Nanobody substitutions against an HTH araC/xylS-type domain

The target is an HTH araC/xylS-type domain-containing protein from Pseudomonadota.

Target sequence: MSRREFQRVRDYCYAHLGQPLSLQTLATLCGLSRFQFLRRFQQHTGMTPHAWLKRLRLEQACRLLSRPEYSVAQVAAEVGFYDQSHFSRAFRQAFAVAPSAW

Starting nanobody, numbered sequentially along its chain: QVQLVESGGGLVQVGGSLRLSCVVSGSISSILIIGWYRQAPGKRREMVADIGLLGVPQYAGSVKGRFTISRDNAKKTSYLQMNNVKPEDTGVYYCRLLLPRGYWGQGTQVTVSS

A model of the two together, with the target as the first chain:
């Protein structure tokens, strides 16, 4: 996977964090099949696209939680988690602190 | 325990360039998200840019296209490259850890002269 291809995927994911993102959509940005994309993405990043995207969503959550106008539930929705419970567990696993204590 | 020290501030002419550095020291195992904030006299402190481990930066709209944030994880350092500076860029620039949270630098003054 080239640096330009990776940057295209990264920028697309960041712009669409609050929406469902399919492996097929990301592969298409690179002109690859889903299997080619999965393999080359993992070779480039050391992570599956799923794990990588989850980390990106959680980093954006940290930024939003720094703002007083956002509740934990609103942040979970804004960064693309279906519910607050799943978000809070993932956040705690990643950062060792609950989103509410953030 | 953890200290953030900004450097590189000073006087710069309109349209000029300046590079700020923030070195993080002390008992910290990793810096996950680090950012730059600024405060002009009589104004609230505002976000300028931040960057996480995935290398995806975010910028305030007023600086996008002119400023570039980067990080060197080995040196525990963040850089803010300020290009094409404007009078409204004048202020005290602070670095901050967003993750782990609660750490701020002392600030470095940037003054843009006409």
């Amino acid at each position: 996977m080239s640096r330009r291809e990776f940057q295209r995927v990264r920028d697309y994911c960041y712009a669409h964090l609050g929406q469902p993102l399919s492996l097929q959509t990301l592969a298409t940005l690179c002109g690859l099949s889903r299997f080619q994309f999965l393999r080359r993405f993992q070779q480039h990043t050391g992570m599956t696209p799923h794990a990588w995207l989850k980390r990106l969503r959680l980093e954006q959550a940290c930024r939003l939680l720094s703002r007083p106008e956002y509740s934990v539930a609103q942040v979970a929705a804004e960064v693309g988690f279906y519910d607050q419970s799943h978000f809070s567990r993932a956040f705690r696993q990643a950062f060792a602190v609950a989103p509410s204590a953030w | 325990q953890v200290q953030l020290v900004e450097s590189g501030g000073g006087l710069v002419q309109v349209g000029g360039s300046l590079r700020l550095s923030c070195v993080v020291s002390g008992s910290i195992s990793s810096i996950l998200i680090i950012g730059w904030y600024r405060q002009a006299p009589g104004k609230r402190r505002e976000m300028v840019a931040d960057i996480g481990l995935l290398g995806v930066p975010q910028y305030a709209g007023s600086v996008k296209g002119r400023f570039t944030i980067s990080r060197d994880n080995a040196k525990k350092t963040s850089y803010l490259q300020m290009n094409n500076v404007k009078p409204e860029d004048t202020g005290v620039y602070y670095c901050r850890l967003l993750l782990p949270r609660g750490y701020w630098g002392q600030g470095t003054q940037v003054t843009v002269s006409s």

All structures and outcomes here are computed predictions, not measurements, and real binding may differ.

Step 1. D50L and L53F change two residues in the binder's CDR2. D50 rests against target R63 and forms a salt bridge with it, while L53 makes a backbone hydrogen bond to target E59. The predicted interaction suffers greatly, so the starting design remains the reference, the best design so far. The variant cannot be placed reliably on the target. Leucine cannot replace aspartate's charge pairing, which is a plausible cause, but the two substitutions are not separated here.

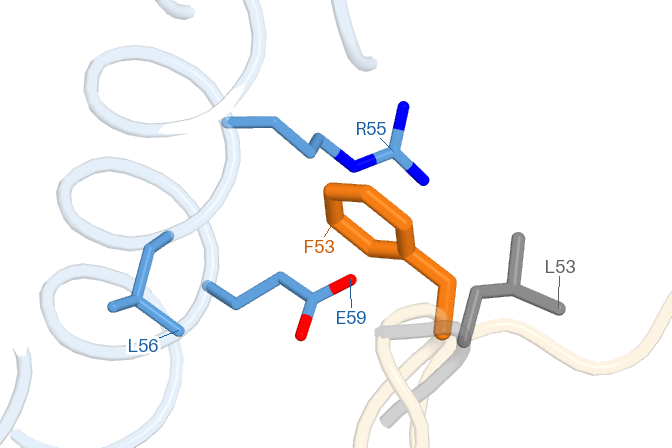
L53F laid onto the reference pose near target R55, L56 and E59, with the old side chain gray, the new one orange and target residues blue. Only one of the repeated predictions is pictured each time, with dashes for its possible hydrogen bonds; a bond that most other predictions lack is treated as absent in the text.

Step 2. D50A shortens the partner of target R63, and V56I enlarges a CDR2 valine that lies against target R10, Y14 and L56 and makes a backbone hydrogen bond to R63. With both applied, binding is expected to be sharply reduced, and neither is kept. Again no dependable pose emerges. The missing aspartate is common to both steps, although isoleucine's extra bulk could also matter.

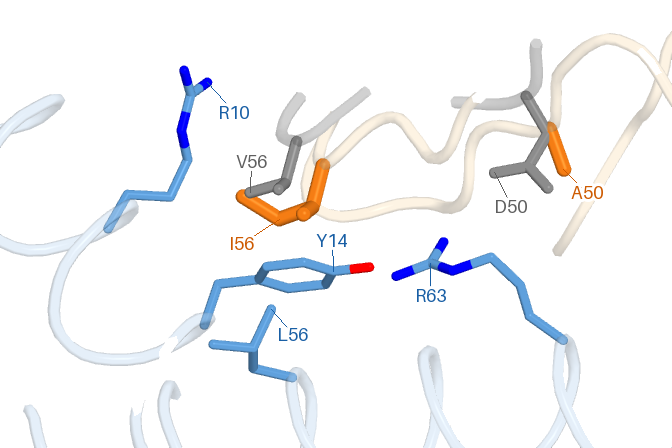
V56I and D50A, with target R10, Y14, L56 and R63.

Step 3. G102S adds a small polar side chain at a CDR3 position that has no persistent contact with the target. The prediction is favorable, and the variant becomes the reference. Serine has no persistent contact either, but other residues shift. Binder I33 trades target C62 for R63, and binder P100 meets target W102. Binder V56 loses its backbone bond to target R63, and binder L99 leaves target F95. Serine may restrict the loop's shape, but no direct contact explains the gain.

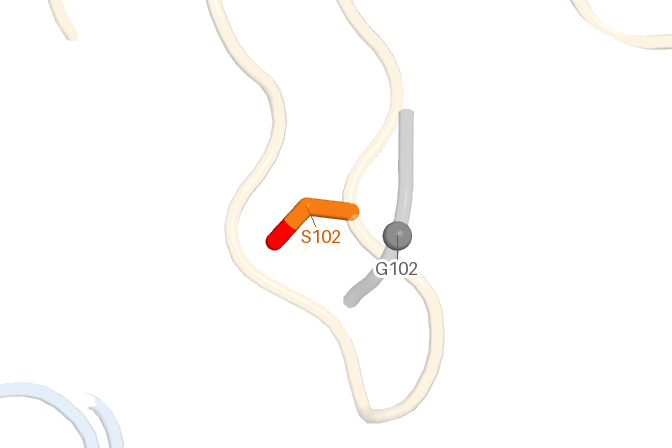
G102S, with no target residue close enough to be drawn.

Step 4. I33S replaces the CDR1 isoleucine that sits against target E59 and R63. The modelled interaction suffers badly, and isoleucine stays. No convincing bound arrangement is found. Even charged residues such as glutamate and arginine have nonpolar stems, and serine is probably too short and polar to cover them as isoleucine does.

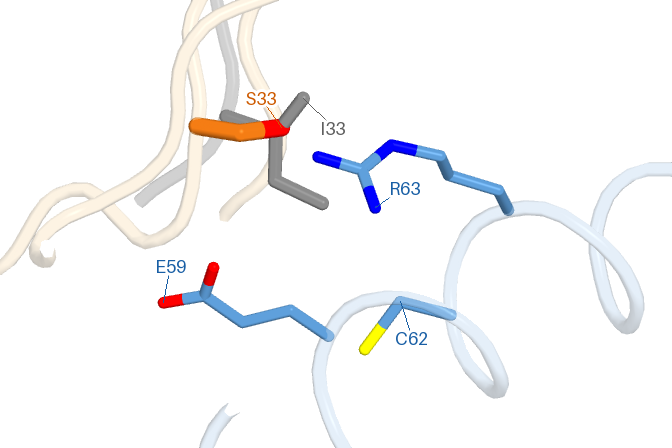
I33S, with target E59, C62 and R63.

Step 5. L53N puts an amide in place of the CDR2 leucine that makes a backbone hydrogen bond to target E59. With L53N applied, predicted binding is enhanced, and the substitution is carried forward. The backbone bond persists and no new contact appears, so the contacts leave the gain unexplained. A polar side chain may simply be better suited than leucine to a place beside a charged residue.

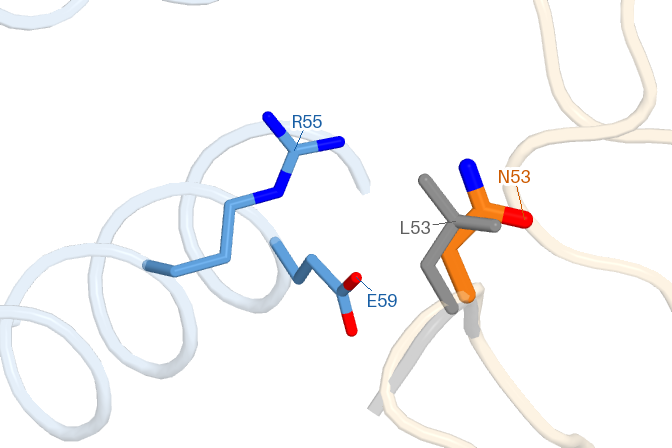
L53N, with target R55 and E59.

Step 6. P100G removes the CDR3 proline ring that leans on W102, the target's last residue. The prediction shows essentially no effect, and the reference keeps proline. Glycine only grazes the tryptophan, while binder L98 picks up a contact with target S66. Either the proline contact is worth little or the new one makes up for it.

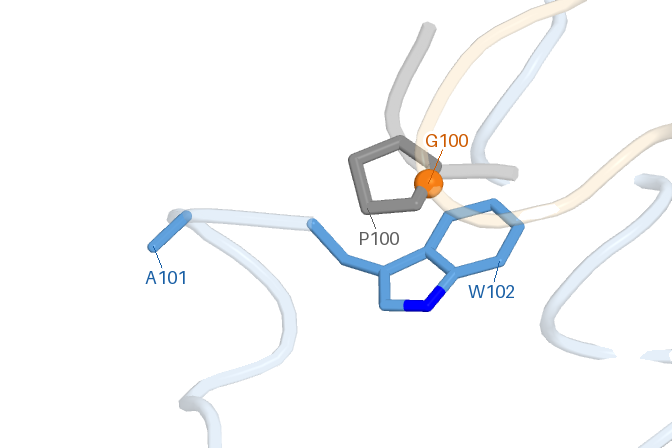
P100G, with target A101 and W102.

Step 7. L98W enlarges a CDR3 leucine that now contacts C62 and R63 on a target helix. The interaction is predicted to suffer, so leucine is retained. The new tryptophan lies against target W102 instead of those helical residues. Its broad, rigid ring may fit poorly where leucine sat, and meeting another aromatic ring apparently does not compensate.

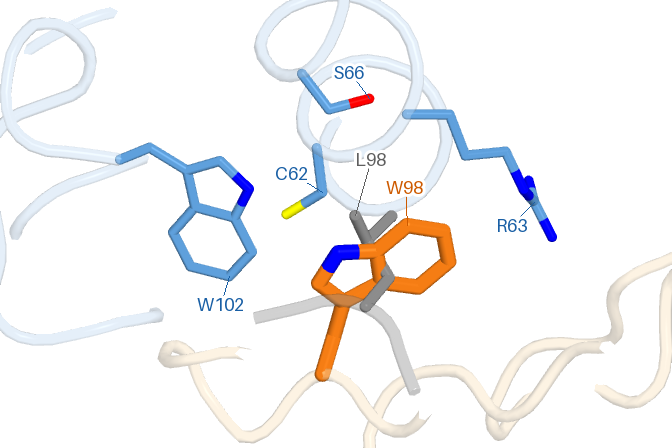
L98W, with target C62, R63, S66 and W102.

Step 8. G52T gives a side chain to a CDR2 position that only brushes target E59 and R63. With G52T applied, binding is expected to be enhanced, and this becomes the reference. Threonine both presses against E59 and hydrogen-bonds to it. Binder V56 regains its backbone bond to target R63, and binder L98 reaches target S66. In exchange, binder I33 loses its packing against E59 and R63, and binder D50 loses its packing against R63 but keeps the salt bridge. The likely benefit is a small side chain that fills a gap and offers the glutamate a hydrogen-bond donor.

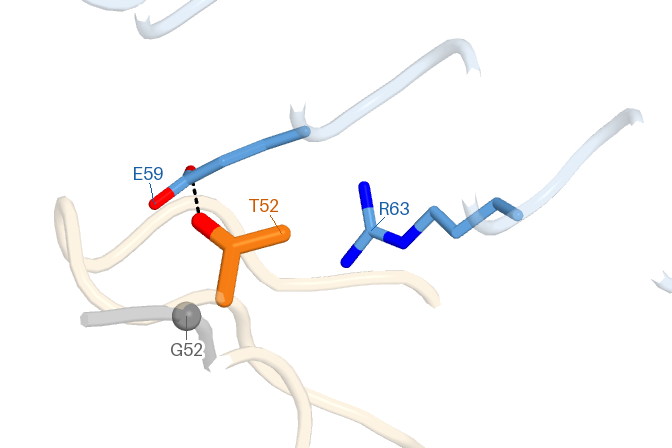
G52T, with target E59 and R63.

Step 9. Q58E and P100G come together. In the reference, CDR2 residue Q58 lies against target R63, and CDR3 residue P100 against target W102. The pair is computed to be favorable, and both are carried forward. Binder E58 forms salt bridges with target R63 and R67, hydrogen-bonds to Y14 and Q60, and packs against Y14 and R63, whereas binder G100 hardly reaches W102. Binder I33 also gains contact with target C62 and R63, and binder D50 adds a backbone hydrogen bond to R63. Since P100G alone is neutral in step 6, albeit on an earlier reference, the gain probably comes from placing a negative charge beside the arginines.

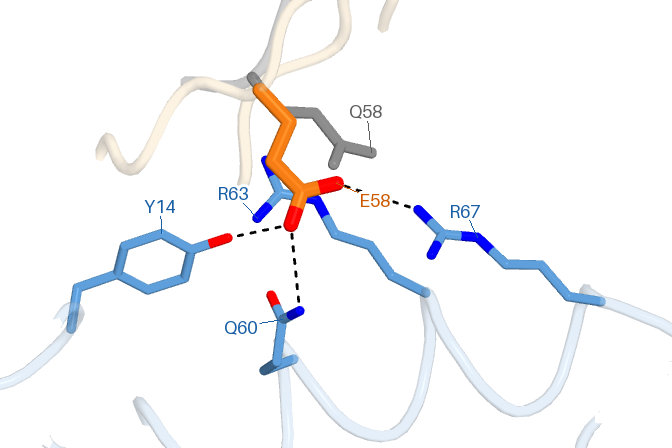
Q58E, with target Y14, Q60, R63 and R67.

Step 10. G100E introduces an acid at the CDR3 glycine that skims target W102. The predicted interaction suffers severely, and the reference is unchanged. Glutamate makes no more contact than glycine does, and binder N53 loses a hydrogen bond to target E59 that it has by now acquired alongside its backbone bond. A longer side chain with no charge partner may unsettle the loop and shift the binder, though the local contacts show no clear cause.

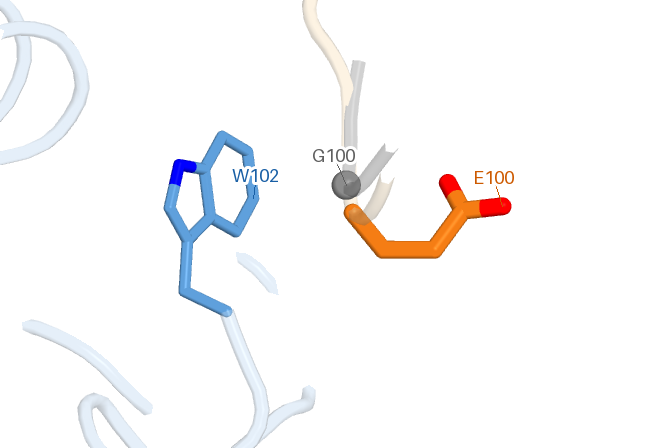
G100E, with target W102.

Step 11. E58R reverses the charge of the CDR2 residue that pairs with target R63 and R67 and hydrogen-bonds to Y14 and Q60. With E58R applied, modelled binding is greatly reduced, and glutamate stays. Arginine still touches R63, but now brings like charges together, and this position's salt bridges and hydrogen bonds vanish. Binder L32 and N53 also lose interactions with target E59, and binder D50 loses its backbone bond to R63. Repulsion in place of attraction is the likely reason, consistent with step 9.

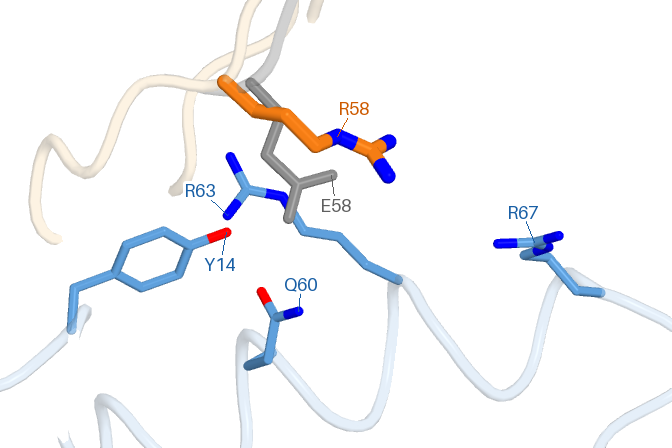
E58R, with target Y14, Q60, R63 and R67.

Step 12. L54Y alters the CDR2 leucine that nestles among target W52, R55, L56 and E59 and makes a backbone hydrogen bond to E59. The prediction is strongly unfavorable, so leucine remains. Tyrosine still touches W52, R55 and E59, but loses L56 and the backbone bond. Binder N53 also loses its hydrogen bonds to E59, and binder E58 no longer packs against target Y14. The longer ring probably cannot sit as closely, displacing the neighbouring backbone.

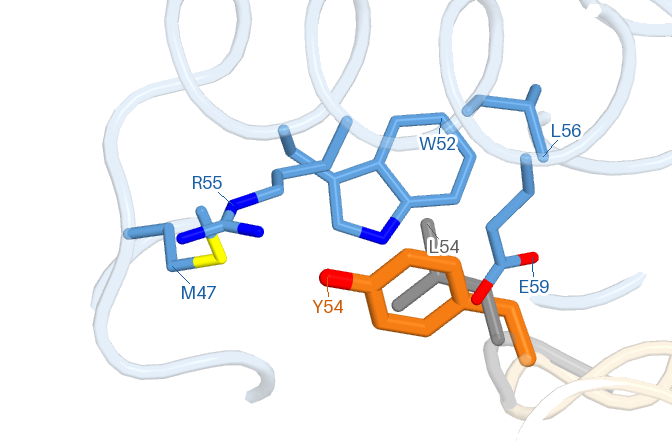
L54Y, with target M47, W52, R55, L56 and E59.

Step 13. D50L and R96T each remove a charge from the binder. D50 holds target R63 through a salt bridge and a backbone hydrogen bond, while R96, at the base of CDR3, has only marginal contact with target S66. The computed interaction suffers heavily, and both substitutions are dropped. The variant has no trustworthy pose. Every variant lacking D50 has behaved this way, which points to the salt bridge, although each also carries another substitution.

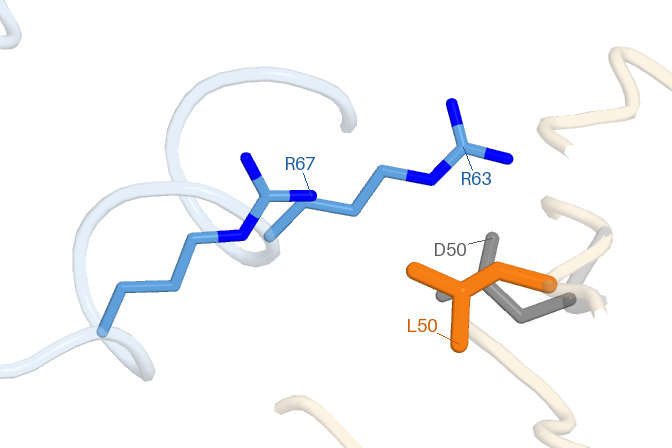
D50L laid onto the reference pose, with target R63 and R67.

Step 14. G100F places an aromatic ring at the CDR3 glycine on the fringe of target W102. With G100F applied, predicted binding falls steeply, and glycine is kept. Phenylalanine does settle against the tryptophan, but binder N53 loses a hydrogen bond to target E59, as in step 10. Proline and glycine are both tolerated here, while glutamate and phenylalanine are not, suggesting that a projecting side chain disturbs the wider fit whether charged or nonpolar.

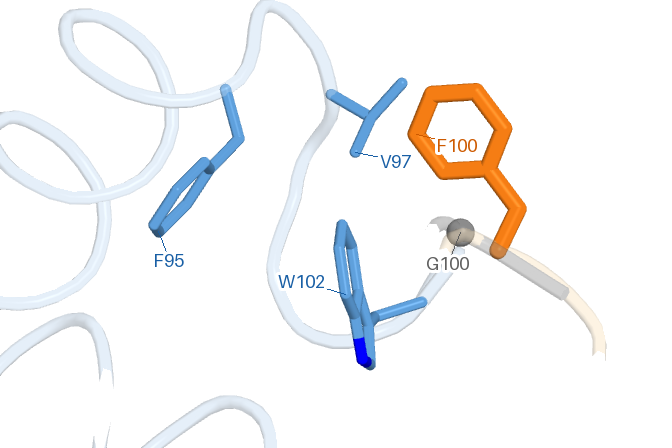
G100F, with target F95, V97 and W102.

Step 15. I33E puts an acid in place of the CDR1 isoleucine, which now contacts target C62 and R63. This is predicted to be highly unfavorable, and the reference stands. No reliable placement is found, even though R63 might seem a natural partner for glutamate. Together with I33S, this suggests that the position needs nonpolar bulk. An extra acid might also repel target E59.

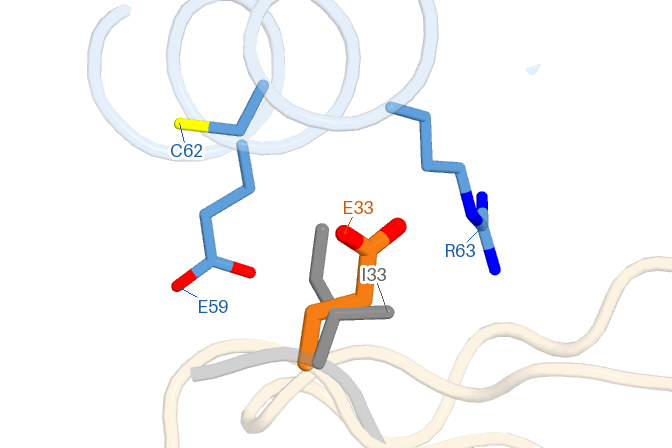
I33E laid onto the reference pose, with target E59, C62 and R63.

Step 16. I51N changes a CDR2 isoleucine that scarcely meets target R63, and L98Y changes the CDR3 leucine now resting on target S66 and W102. The interaction is expected to suffer greatly, and neither is adopted. N51 remains peripheral, while Y98 keeps leucine's contacts and adds a hydrogen bond to the W102 backbone. Binder D50 gains a salt bridge with target R67 but loses its backbone bond to R63, and binder N53 loses a hydrogen bond to target E59. Asparagine may weaken the nonpolar support beneath CDR2, or tyrosine may be too bulky, as tryptophan seems to be. This step cannot distinguish the two.

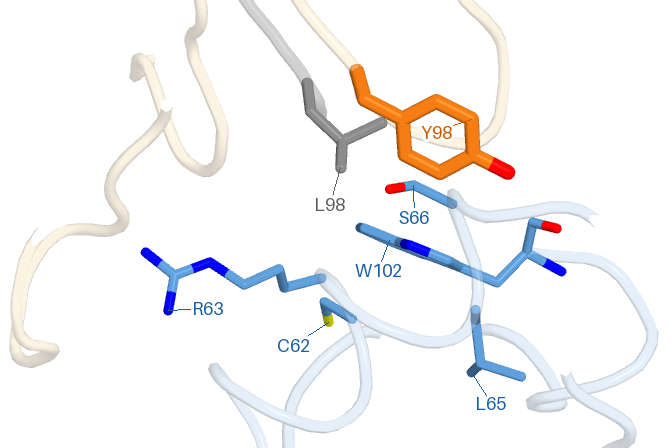
L98Y, with target C62, R63, L65, S66 and W102.

The best design overall is the reference from step 9, carrying G52T, L53N, Q58E, P100G and G102S. Its interface is modelled with confidence, and its predicted binding is far better than that of the starting nanobody.

Final sequence: QVQLVESGGGLVQVGGSLRLSCVVSGSISSILIIGWYRQAPGKRREMVADITNLGVPEYAGSVKGRFTISRDNAKKTSYLQMNNVKPEDTGVYYCRLLLGRSYWGQGTQVTVSS

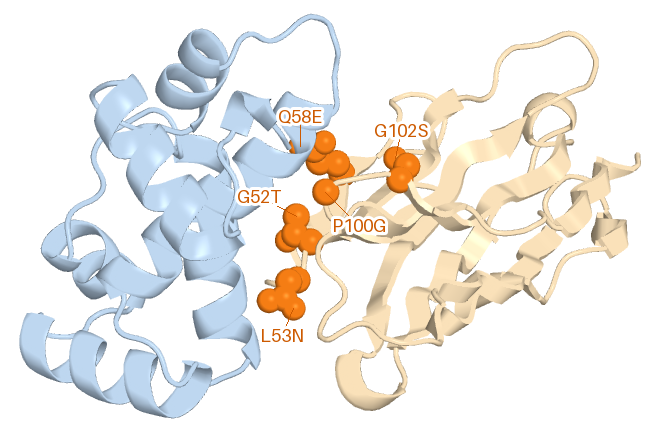
The whole final complex, with the target pale blue, the binder pale orange and the side chains that differ from the start as orange spheres.

Against this target, the predictions favor a binder whose CDR2 matches the charges on and beside the helix bearing E59 and R63. That means acids at binder positions 50 and 58, both pairing with target R63 and the latter also reaching R67, Y14 and Q60. The evidence is direct for position 58 and circumstantial for 50. Facing target E59, small neutral hydrogen-bonding residues are preferred, namely threonine at binder position 52 and asparagine at 53.

Around this polar centre, the predictions favor aliphatic side chains on the binder: I33 against target C62 and R63, L54 against W52, R55 and L56, and L98 against S66 and W102. Binder L32 and V56 add packing, though neither is tested alone. In CDR3, glycine or proline suits position 100, and serine is preferred to glycine at 102. The changes to avoid in the binder are a positive charge at 58, polar residues at 33, aromatic rings at 54 or 98, projecting side chains at 100 and, probably, loss of the acid at 50. Added contact with target W102 is not expected to help when the CDR2 hydrogen bonds to E59 are disturbed along with it.